Engineer: The target is the LTD domain of the Caenorhabditis elegans intermediate filament protein ifa-2: SRTSYQRSAKGNVAIKETSPEGKFVILENTHRAKEEPLGDWKLKRKIDGKREIVFTFPSDYILHPFQSVKIFARGQGIANPPEVLIFEGDETFGVGANVQTILYNNKGEERATHIQRQ

The starting antibody Fv, with its heavy chain (HC) and light chain (LC) each numbered sequentially, is: VH: QVQLVQSGAEVKKPGSSVKVSCKASGYTFTTGSISWVRQAPGQGLEWIGGIILFNDQINYNAKFQGRVTITVDKSTTTAYMELSSLRSEDTAVYFCARRNLFGSPRGMDVWGQGTTVTVSS VL: DIQMTQSPSSLSASVGDRVTITCKASQSISNRLAWYQQKPGKAPKFLIYAASNLQSGVPDRFSGSGSGTDFTLTISSLQPEDFATYFCQQSHIYPWTFGQGTKLEIK

Here is the predicted structure of the unmutated complex.
């Protein structure tokens, strides 16, 4: 069996990487000049069709041109804003065979995906 | 106290270069950006360029690209702006300004005192 | 580049007056708009971010509004220390650009 990954983005913010161990998720702004305000945007992970984990960006968060942000689950890293944030809801972003990670804007519209299939 | 202190006034001949320094203190230097903004006598504000300190990304206003170089020394928390091939139109007060990149406030909330650069033949 | 156009270029007003300054962007900048006050010989002073949020220490007679392309700075009851030049500035996309300024003078 092989793990496969599929990614997509509808704008300048992409889900660059998800940790297979559930430790972190990395997003990036792929535009060289445009700020991307992510205040109240949501990152949702659905694990094997069962558990849903939700991280919400701080209301005034901005992902700057070419910036990456690494979001650690609680206890998996040390905060260093603006580059490193902590998901305080759980010590894991979840682990599973089939994992959908989707970024939603503050109007609930899907903006980026990262899909893991085993 | 968050503070930006700039180097002193300069008088320059056309064709020469000027390098202005901006010493930052009172905050964690890498959480902000430093922008350079100039103001010719009796005129408005013009953004020259800036640097994002956590990833060293530099953006220039295309009007100045090719003539301006922005650098930093993180060990002394000092930013520099060098403008070359000076012309009389470059006579202005040059400001540095800090922007907090995470949290509030989200504007250029701290400014240096300004450095007057006079270009005359 | 995004052009920022302020109106009026100058105005005269008396202490106690309500003053409104407008700023128009050449394309949508969402709420990515700041306002600055500048007195002669001084660096600009940051007043408002994200179109409507007052910076700490700014008197509440200052307010901002707008989104998209049309923005307004209002001073509800003008004080002697408010006579200055006011600039709007967009931070939506590089390069940052300023309005040409509005000079507010005592009548």
């Amino acid at each position: 069996s092989r793990t496969s990954y599929q990614r997509s983005a509808k704008g300048n913010v992409a889900i660059k990487e998800t940790s297979p161990e559930g430790k972190f998720v990395i997003l990036e702004n792929t535009h060289r000049a445009k700020e991307e305000p992510l205040g109240d945007w949501k990152l949702k992970r659905k694990i094997d069709g069962k558990r849903e984990i939700v991280f919400t960006f701080p209301s005034d968060y901005i992902l700057h041109p070419f910036q990456s942000v690494k979001i650690f689950a609680r206890g998996q890293g040390i905060a260093n804003p603006p580059e490193v944030l902590i998901f305080e809801g759980d010590e894991t972003f979840g682990v599973g065979a089939n994992v959908q990670t989707i970024l939603y804007n503050n109007k609930g519209e899907e903006r980026a995906t990262h899909i893991q299939r085993q | 106290q968050v503070q930006l202190v700039q180097s002193g006034a300069e008088v320059k001949k056309p064709g020469s270069s000027v390098k202005v320094s901006c010493k930052a203190s009172g905050y964690t230097f890498t959480t902000g950006s430093i922008s350079w903004v100039r103001q010719a006598p009796g005129q408005g504000l013009e953004w020259i360029g800036g640097i994002i300190l956590f990833n060293d990304q530099i953006n220039y206003n295309a009007k100045f690209q090719g003539r301006v170089t922005i650098t930093v020394d993180k060990s002394t928390t000092t930013a520099y702006m060098e403008l070359s091939s000076l012309r009389s139109e470059d006579t202005a007060v040059y400001f540095c300004a800090r922007r907090n990149l995470f949290g509030s406030p989200r504007g250029m909330d701290v400014w240096g005192q300004g450095t007057t650069v006079t270009v005359s033949s | 580049d995004i052009q920022m156009t302020q109106s009026p270029s100058s105005l005269s007003a008396s202490v106690g007056d309500r003053v409104t300054i407008t700023c128009k962007a050449s394309q949508s900048i969402s709420n990515r708009l700041a306002w600055y006050q500048q007195k002669p010989g001084k660096a600009p002073k940051f007043l408002i971010y994200a179109a409507s949020n007052l910076q700490s220490g700014v008197p509440d007679r200052f307010s901002g509004s707008g989104s998209g392309t049309d923005f307004t700075l209002t001073i509800s009851s003008l004080q002697p220390e408010d006579f200055a030049t006011y600039f709007c500035q967009q931070s939506h996309i590089y390069p940052w650009t300023f309005g040409q300024g509005t000079k507010l003078e005592i009548k």

Analyst: All structures and binding effects here are predicted from modelled interfaces, not measured.

Engineer: I'm deciding whether to order HC Gly103Arg, in CDR-H3, where the glycine only grazes target Asp60. Is predicted binding better or worse than at the start?

Analyst: Neither, it's predicted to be about the same, so the starting design remains our reference. Arginine hardly engages Asp60 either, which may be why its charge adds nothing. Hydrogen bonds from HC Ser104 to target Asp60 and LC His92 to target Glu35 drop out.

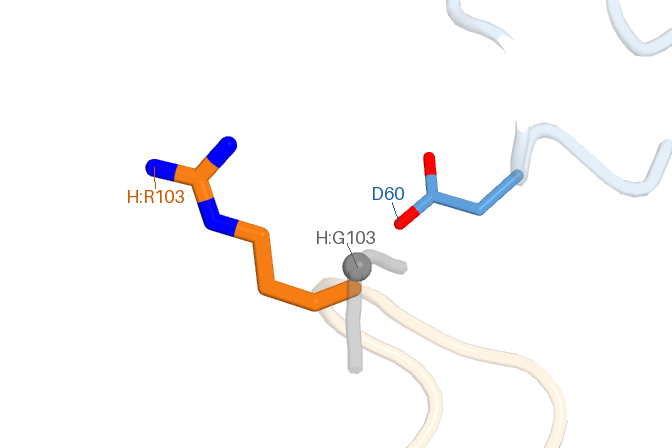
HC Gly103Arg near target Asp60, with the old residue gray, the new side chain orange and the target blue. Each close-up shows one of several predicted models, with close polar atoms joined by dashes; the text counts only contacts that most of the models share.

Engineer: LC Ser91, in CDR-L3, just brushes target Glu35. Does Ser91His make the modelled association less stable?

Analyst: Yes, it's predicted to be far less stable, and we keep serine. No reliable pose emerges. The ring may be too bulky here, but there are no dependable contacts to confirm that.

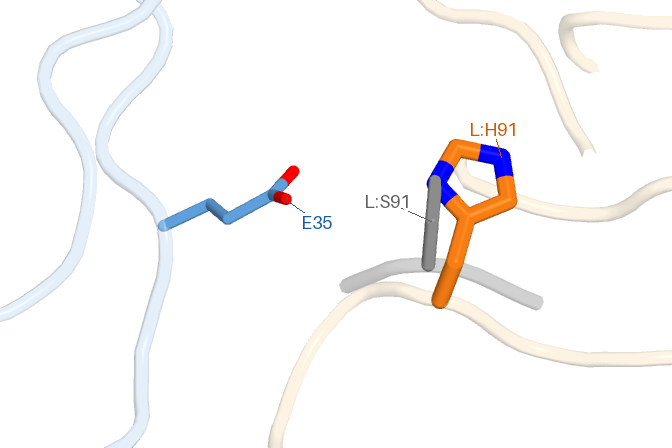
LC Ser91His with target Glu35.

Engineer: HC Gln57, in CDR-H2, hydrogen-bonds to the target's Arg32 backbone and rests on its Pro65 and Phe66, while HC Gly103 skims target Asp60. Is Gln57Leu with Gly103Ser a stronger binder in the predictions?

Analyst: Yes, it's predicted to be far stronger and becomes the reference. Leu57 lies against target Arg32, Pro65 and Phe66. Nearby, HC Ile52 now meets Pro65, HC Asn55 hydrogen-bonds to that proline's backbone, and the HC Ile58 backbone bonds to Arg32. Ser103 scarcely reaches Asp60, and HC Ser104 loses its bond there. A hydrophobic side chain plausibly suits the proline and phenylalanine rings, though neither substitution is isolated.

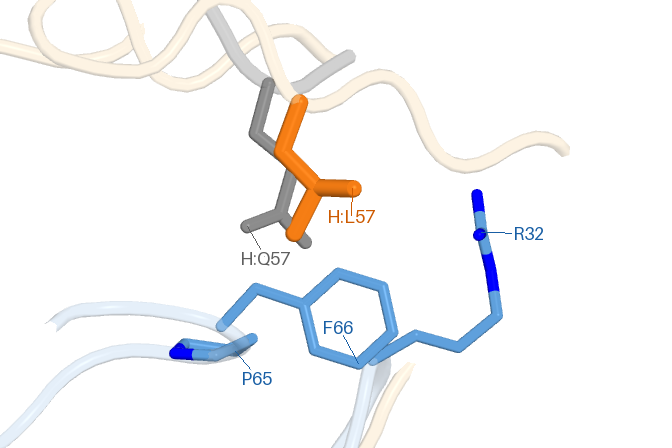
HC Gln57Leu with target Arg32, Pro65 and Phe66.

Engineer: Should I order HC Leu57Lys with LC His92Trp? The leucine covers target Arg32, Pro65 and Phe66, and the histidine, in CDR-L3, leans on target Lys34.

Analyst: Predicted binding drops sharply, so the reference stands. Trp92 still meets Lys34, but Lys57 leaves Pro65 and only skims Arg32 and Phe66. The contacts just gained by its CDR-H2 neighbours disappear. A charge probably suits this patch poorly, although tryptophan may share the blame.

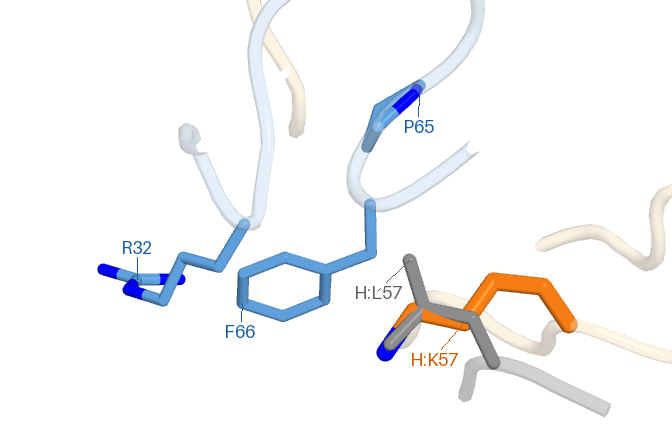
HC Leu57Lys with target Arg32, Pro65 and Phe66.

Engineer: Does LC His92Leu, replacing that same histidine against target Lys34, make the modelled association less stable?

Analyst: No, it's predicted to become slightly more stable, and this mutant is the new reference. Leucine keeps the Lys34 contact and makes a main-chain hydrogen bond with target Glu35, while HC Ser104 regains its bond to target Asp60. Leucine may fit the hydrocarbon stretch of the lysine a little better.

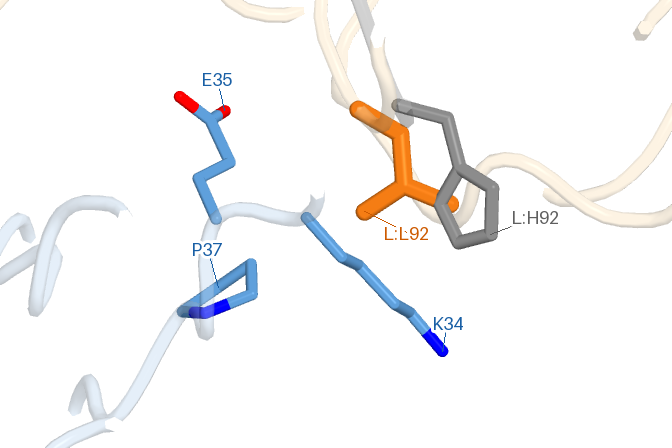
LC His92Leu with target Lys34, Glu35 and Pro37.

Engineer: LC Leu92 now touches target Lys34 and bonds to the Glu35 backbone. Is Leu92Trp expected to be a stronger binder?

Analyst: No, it's predicted to be weaker, so leucine stays. Tryptophan preserves those interactions and reaches target Pro37, but LC Arg32 loses Pro37 and HC Phe102 loses target Pro82. The large ring may gain its contact at a neighbour's expense.

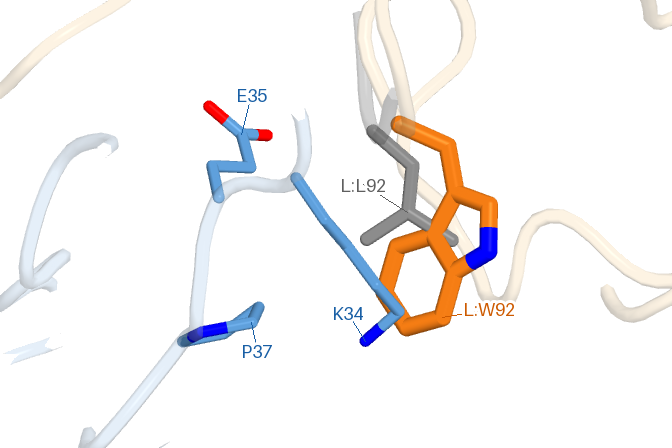
LC Leu92Trp with target Lys34, Glu35 and Pro37.

Engineer: HC Phe102, in CDR-H3, sits against target Pro81 and Pro82. If I order Phe102Ile, should I expect better or worse binding?

Analyst: Better; predicted binding improves slightly, and isoleucine joins the reference. It keeps Pro81 and gives up Pro82. An aromatic ring seems unnecessary beside this loop, but the contacts don't explain the gain.

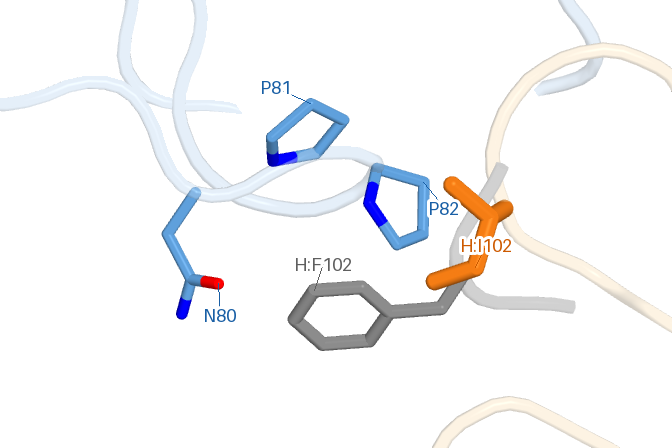
HC Phe102Ile with target Asn80, Pro81 and Pro82.

Engineer: HC Leu57 lies on target Arg32, Pro65 and Phe66, and the HC Ile58 backbone bonds to that arginine. Does Leu57Glu with Ile58Val destabilize the modelled complex?

Analyst: Yes, computed stability falls a long way, and neither is kept. Glu57 retains just Phe66, and Val58 loses the bond to Arg32. HC Ile52 and Asn55 lose their hold on Pro65, and HC Asn59 its bond to the Arg32 backbone. Mutants with either charge at HC 57 fare badly, suggesting a need for nonpolar packing, though each carries a second substitution.

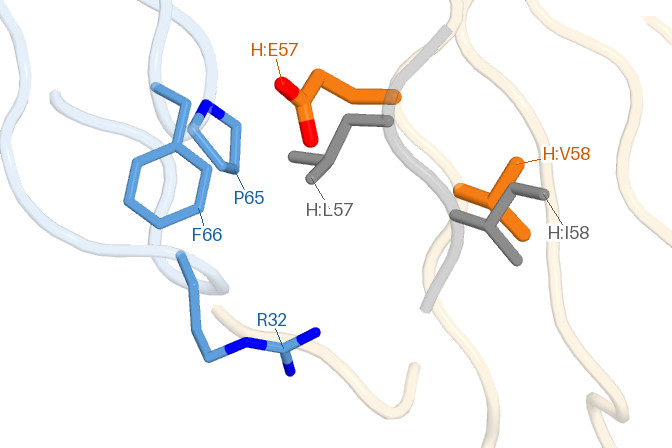
HC Leu57Glu and Ile58Val with target Arg32, Pro65 and Phe66.

Engineer: In CDR-H3, HC Ser104 touches and hydrogen-bonds to target Asp60, and HC Pro105 rests on target Ile62 and His64. Is Ser104Lys with Pro105Lys predicted to bind more strongly?

Analyst: No, the prediction is weaker binding, so the reference holds. Lys104 touches Asp60 without the hydrogen bond, and Lys105 finds no lasting partner. HC Arg106 picks up contacts with Asp60, apparently too little to compensate. This pair alone can't tell us which lysine is responsible.

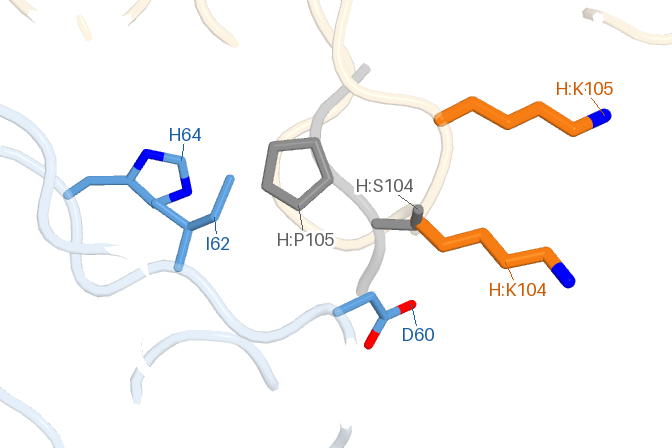
HC Ser104Lys and Pro105Lys with target Asp60, Ile62 and His64.

Engineer: I'm considering HC Ile102Trp with LC Ile93His. Ile102 contacts target Pro81, and Ile93, in CDR-L3, contacts target Ala33 and Lys34. Better or worse?

Analyst: Worse; predicted binding drops, and both isoleucines stay. Tryptophan spreads over target Tyr61, Pro81, Pro82 and Leu85, but His93 loses Ala33, and the salt bridge from LC Arg32 to target Glu35 breaks. Broader packing may come at the cost of fit elsewhere, and either substitution could be the cause.

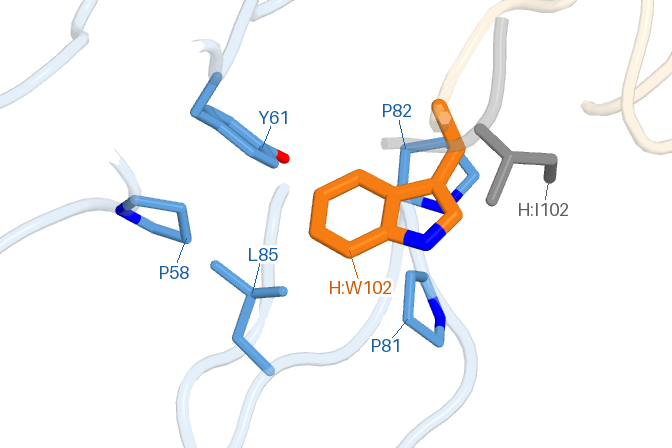
HC Ile102Trp with target Pro58, Tyr61, Pro81, Pro82 and Leu85.

Engineer: HC Arg99, in CDR-H3, forms a salt bridge with target Glu35. Does Arg99Ile make the modelled association less stable?

Analyst: No, predicted stability is about the same, and the reference keeps arginine. Isoleucine makes no consistent target contact, so the bridge looks dispensable. New contacts from HC Arg106 to target Asp60 and Ile62 may offset its loss.

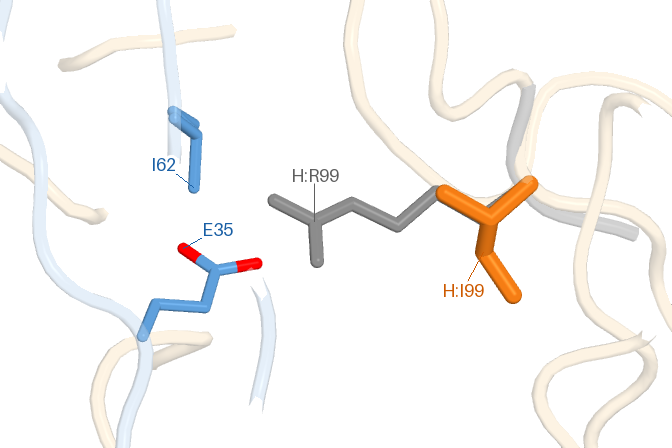
HC Arg99Ile with target Glu35 and Ile62.

Engineer: HC Leu101, in CDR-H3, presses against target His64, while LC Ser91 grazes target Glu35. Would you expect a stronger binder from HC Leu101Gln with LC Ser91Lys?

Analyst: No, it's predicted to be far weaker, and neither carries forward. Gln101 stays on His64 and even hydrogen-bonds to it, while Lys91 hardly engages Glu35. HC Leu57 loses target Arg32, and HC Pro105 loses target Ile62. Stripping water from either polar side chain may cost more than the new bond repays.

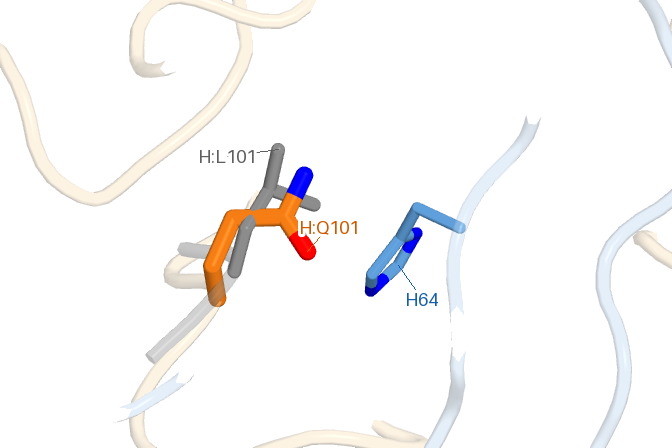
HC Leu101Gln with target His64.

Engineer: What about ordering HC Ile102Tyr with LC Leu92Gly? The isoleucine meets target Pro81, and the leucine meets target Lys34 and bonds to the Glu35 backbone.

Analyst: Predicted binding is worse, so the reference is unchanged. Tyr102 still meets Pro81. Gly92 keeps the main-chain bond but has no side chain to lay against Lys34. That missing packing is a plausible cause, though the pair doesn't isolate it.

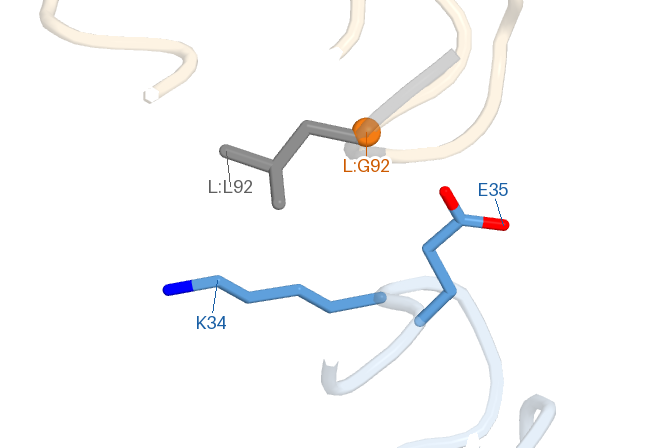
LC Leu92Gly with target Lys34 and Glu35.

Engineer: HC Asn55, in CDR-H2, hydrogen-bonds to the target's Pro65 backbone, and LC Leu92 engages target Lys34 and Glu35. Does HC Asn55Tyr with LC Leu92Glu loosen the modelled association?

Analyst: Yes, it's predicted to be much less stable, and we keep neither. The complex can't be placed with confidence, so contacts offer no explanation. Tyrosine might crowd a site suited to a small hydrogen-bond donor, or glutamate might be a poor replacement for leucine's nonpolar surface.

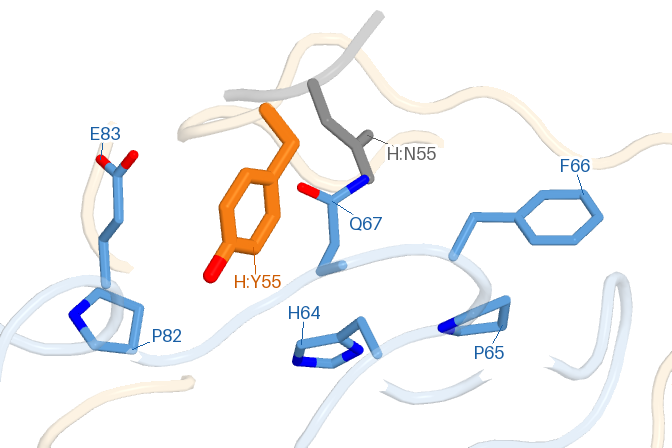
HC Asn55Tyr with target His64, Pro65, Phe66, Gln67, Pro82 and Glu83.

Engineer: LC Arg32, in CDR-L1, has a salt bridge to target Glu35. Is LC Arg32Phe predicted to be a stronger binder?

Analyst: No, it's expected to bind about as well, so arginine remains. Phenylalanine lies against target Glu35, Pro37 and Ile62, apparently trading a charge pair for packing of similar worth.

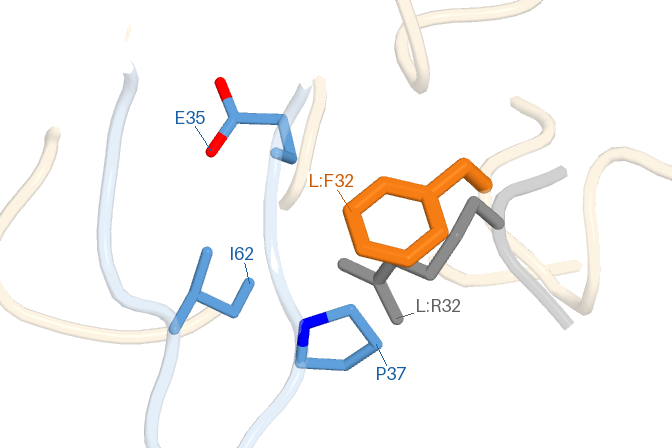
LC Arg32Phe with target Glu35, Pro37 and Ile62.

Engineer: Suppose I order HC Leu101Gln alone, replacing the leucine against target His64. Better or worse than the reference?

Analyst: Far worse; predicted binding drops steeply, and leucine stays. Glutamine still touches His64, now without a hydrogen bond, and HC Phe54 loses target Pro82. The site seems to need leucine's nonpolar character or shape. This could also account for the earlier pairing with LC Ser91Lys, leaving that lysine's effect unknown.

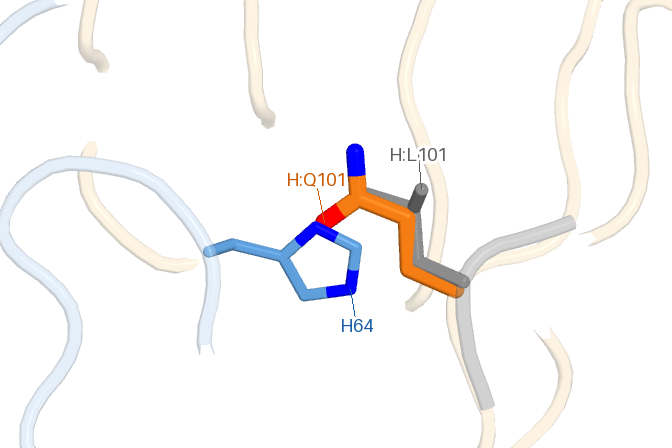
HC Leu101Gln beside target His64.

Engineer: HC Pro105 rests on target Ile62 and His64. Does Pro105Lys by itself make the modelled association less stable?

Analyst: No, computed stability is about the same, and proline remains. Lysine has no persistent target contact, but HC Arg106 gains a salt bridge and a hydrogen bond with target Asp60, perhaps compensating. That points to HC Ser104Lys, alone or in combination, as the likelier problem in the double-lysine mutant.

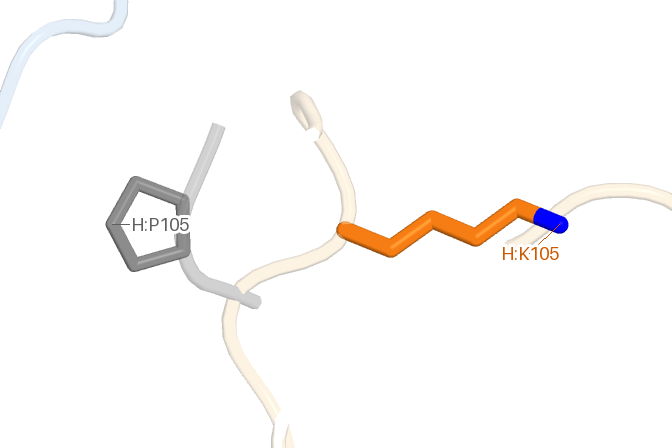
HC Pro105Lys, with the old binder laid onto the new pose and no target residue near enough to draw.

Engineer: Is HC Ile102Tyr alone, at the contact with target Pro81, expected to bind more strongly?

Analyst: No, it's predicted to bind about as well, so we keep isoleucine. Tyrosine touches target Pro81 and Pro82 and hydrogen-bonds to the Pro81 backbone, while HC Phe54 loses Pro82, possibly cancelling the gain. This suggests LC Leu92Gly drives the loss when the two are paired.

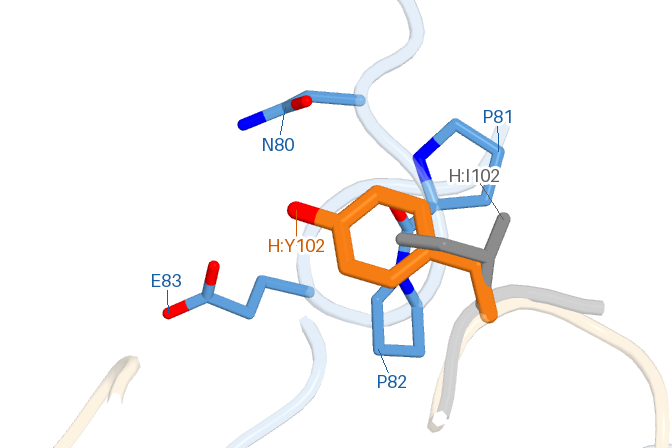
HC Ile102Tyr with target Asn80, Pro81, Pro82 and Glu83.

Engineer: I'm weighing an order for HC Leu101Tyr, again replacing the leucine on target His64. Better or worse?

Analyst: Worse; predicted binding drops, though less than with glutamine, and leucine stays. Tyrosine keeps the His64 contact, and LC Tyr94 gains target Pro65, so the contacts don't explain the decline. A compact aliphatic side chain may simply fit better.

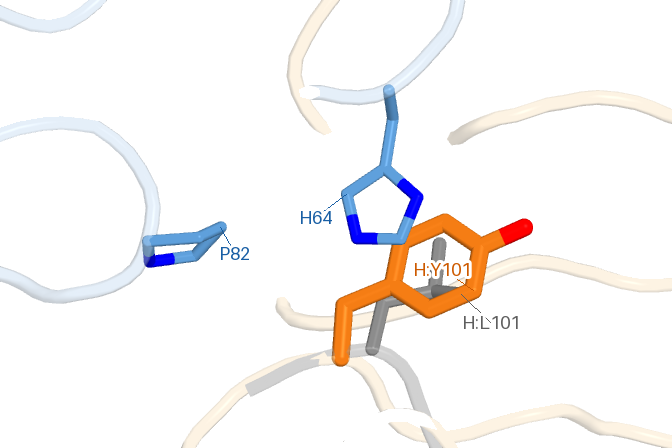
HC Leu101Tyr with target His64 and Pro82.

Engineer: Which design ranks highest overall?

Analyst: The one carrying HC Gln57Leu, Phe102Ile and Gly103Ser with LC His92Leu. It has a confidently modelled interface and is predicted to bind far better than the start: VH: QVQLVQSGAEVKKPGSSVKVSCKASGYTFTTGSISWVRQAPGQGLEWIGGIILFNDLINYNAKFQGRVTITVDKSTTTAYMELSSLRSEDTAVYFCARRNLISSPRGMDVWGQGTTVTVSS VL: DIQMTQSPSSLSASVGDRVTITCKASQSISNRLAWYQQKPGKAPKFLIYAASNLQSGVPDRFSGSGSGTDFTLTISSLQPEDFATYFCQQSLIYPWTFGQGTKLEIK

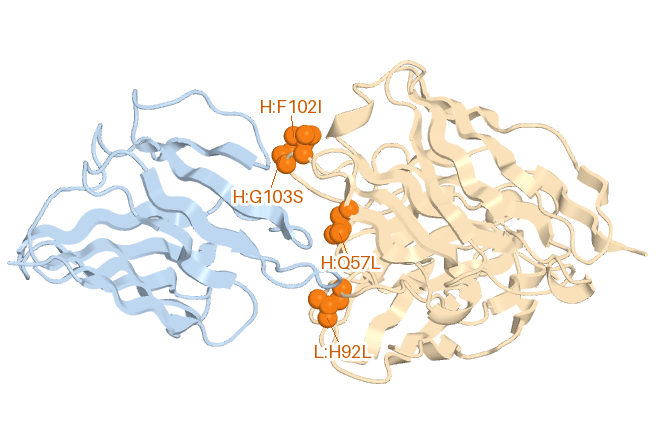
The whole final complex, with the target pale blue, the binder pale orange and side chains that differ from the start as orange spheres.

Engineer: So what does this target want from a binder?

Analyst: The predictions favor medium-sized nonpolar side chains at key sites: leucine at HC 101 against target His64, at HC 57 against target Arg32, Pro65 and Phe66, and at LC 92 against target Lys34. Single substitutions support HC 101 and LC 92, whereas the case for HC 57 rests on pairs. At HC 102, beside target Pro81, isoleucine suffices and tyrosine does about as well.

Around that packing, the favored design hydrogen-bonds from HC Asn55, Ile58 and Asn59 to target Pro65 or Arg32, from the CDR-L3 backbone to target Ala33 and Glu35, and from the small HC Ser104 to target Asp60. Either salt bridge to Glu35 appears individually replaceable, as does HC Pro105.

The predictions argue against glutamine or tyrosine at HC 101, histidine at LC 91 and tryptophan at LC 92. Less directly, they disfavor a charge at HC 57, lysine at HC 104 and glycine at LC 92. They favor a side chain that fits and preserves its neighbours' interactions over one that merely touches more of the target.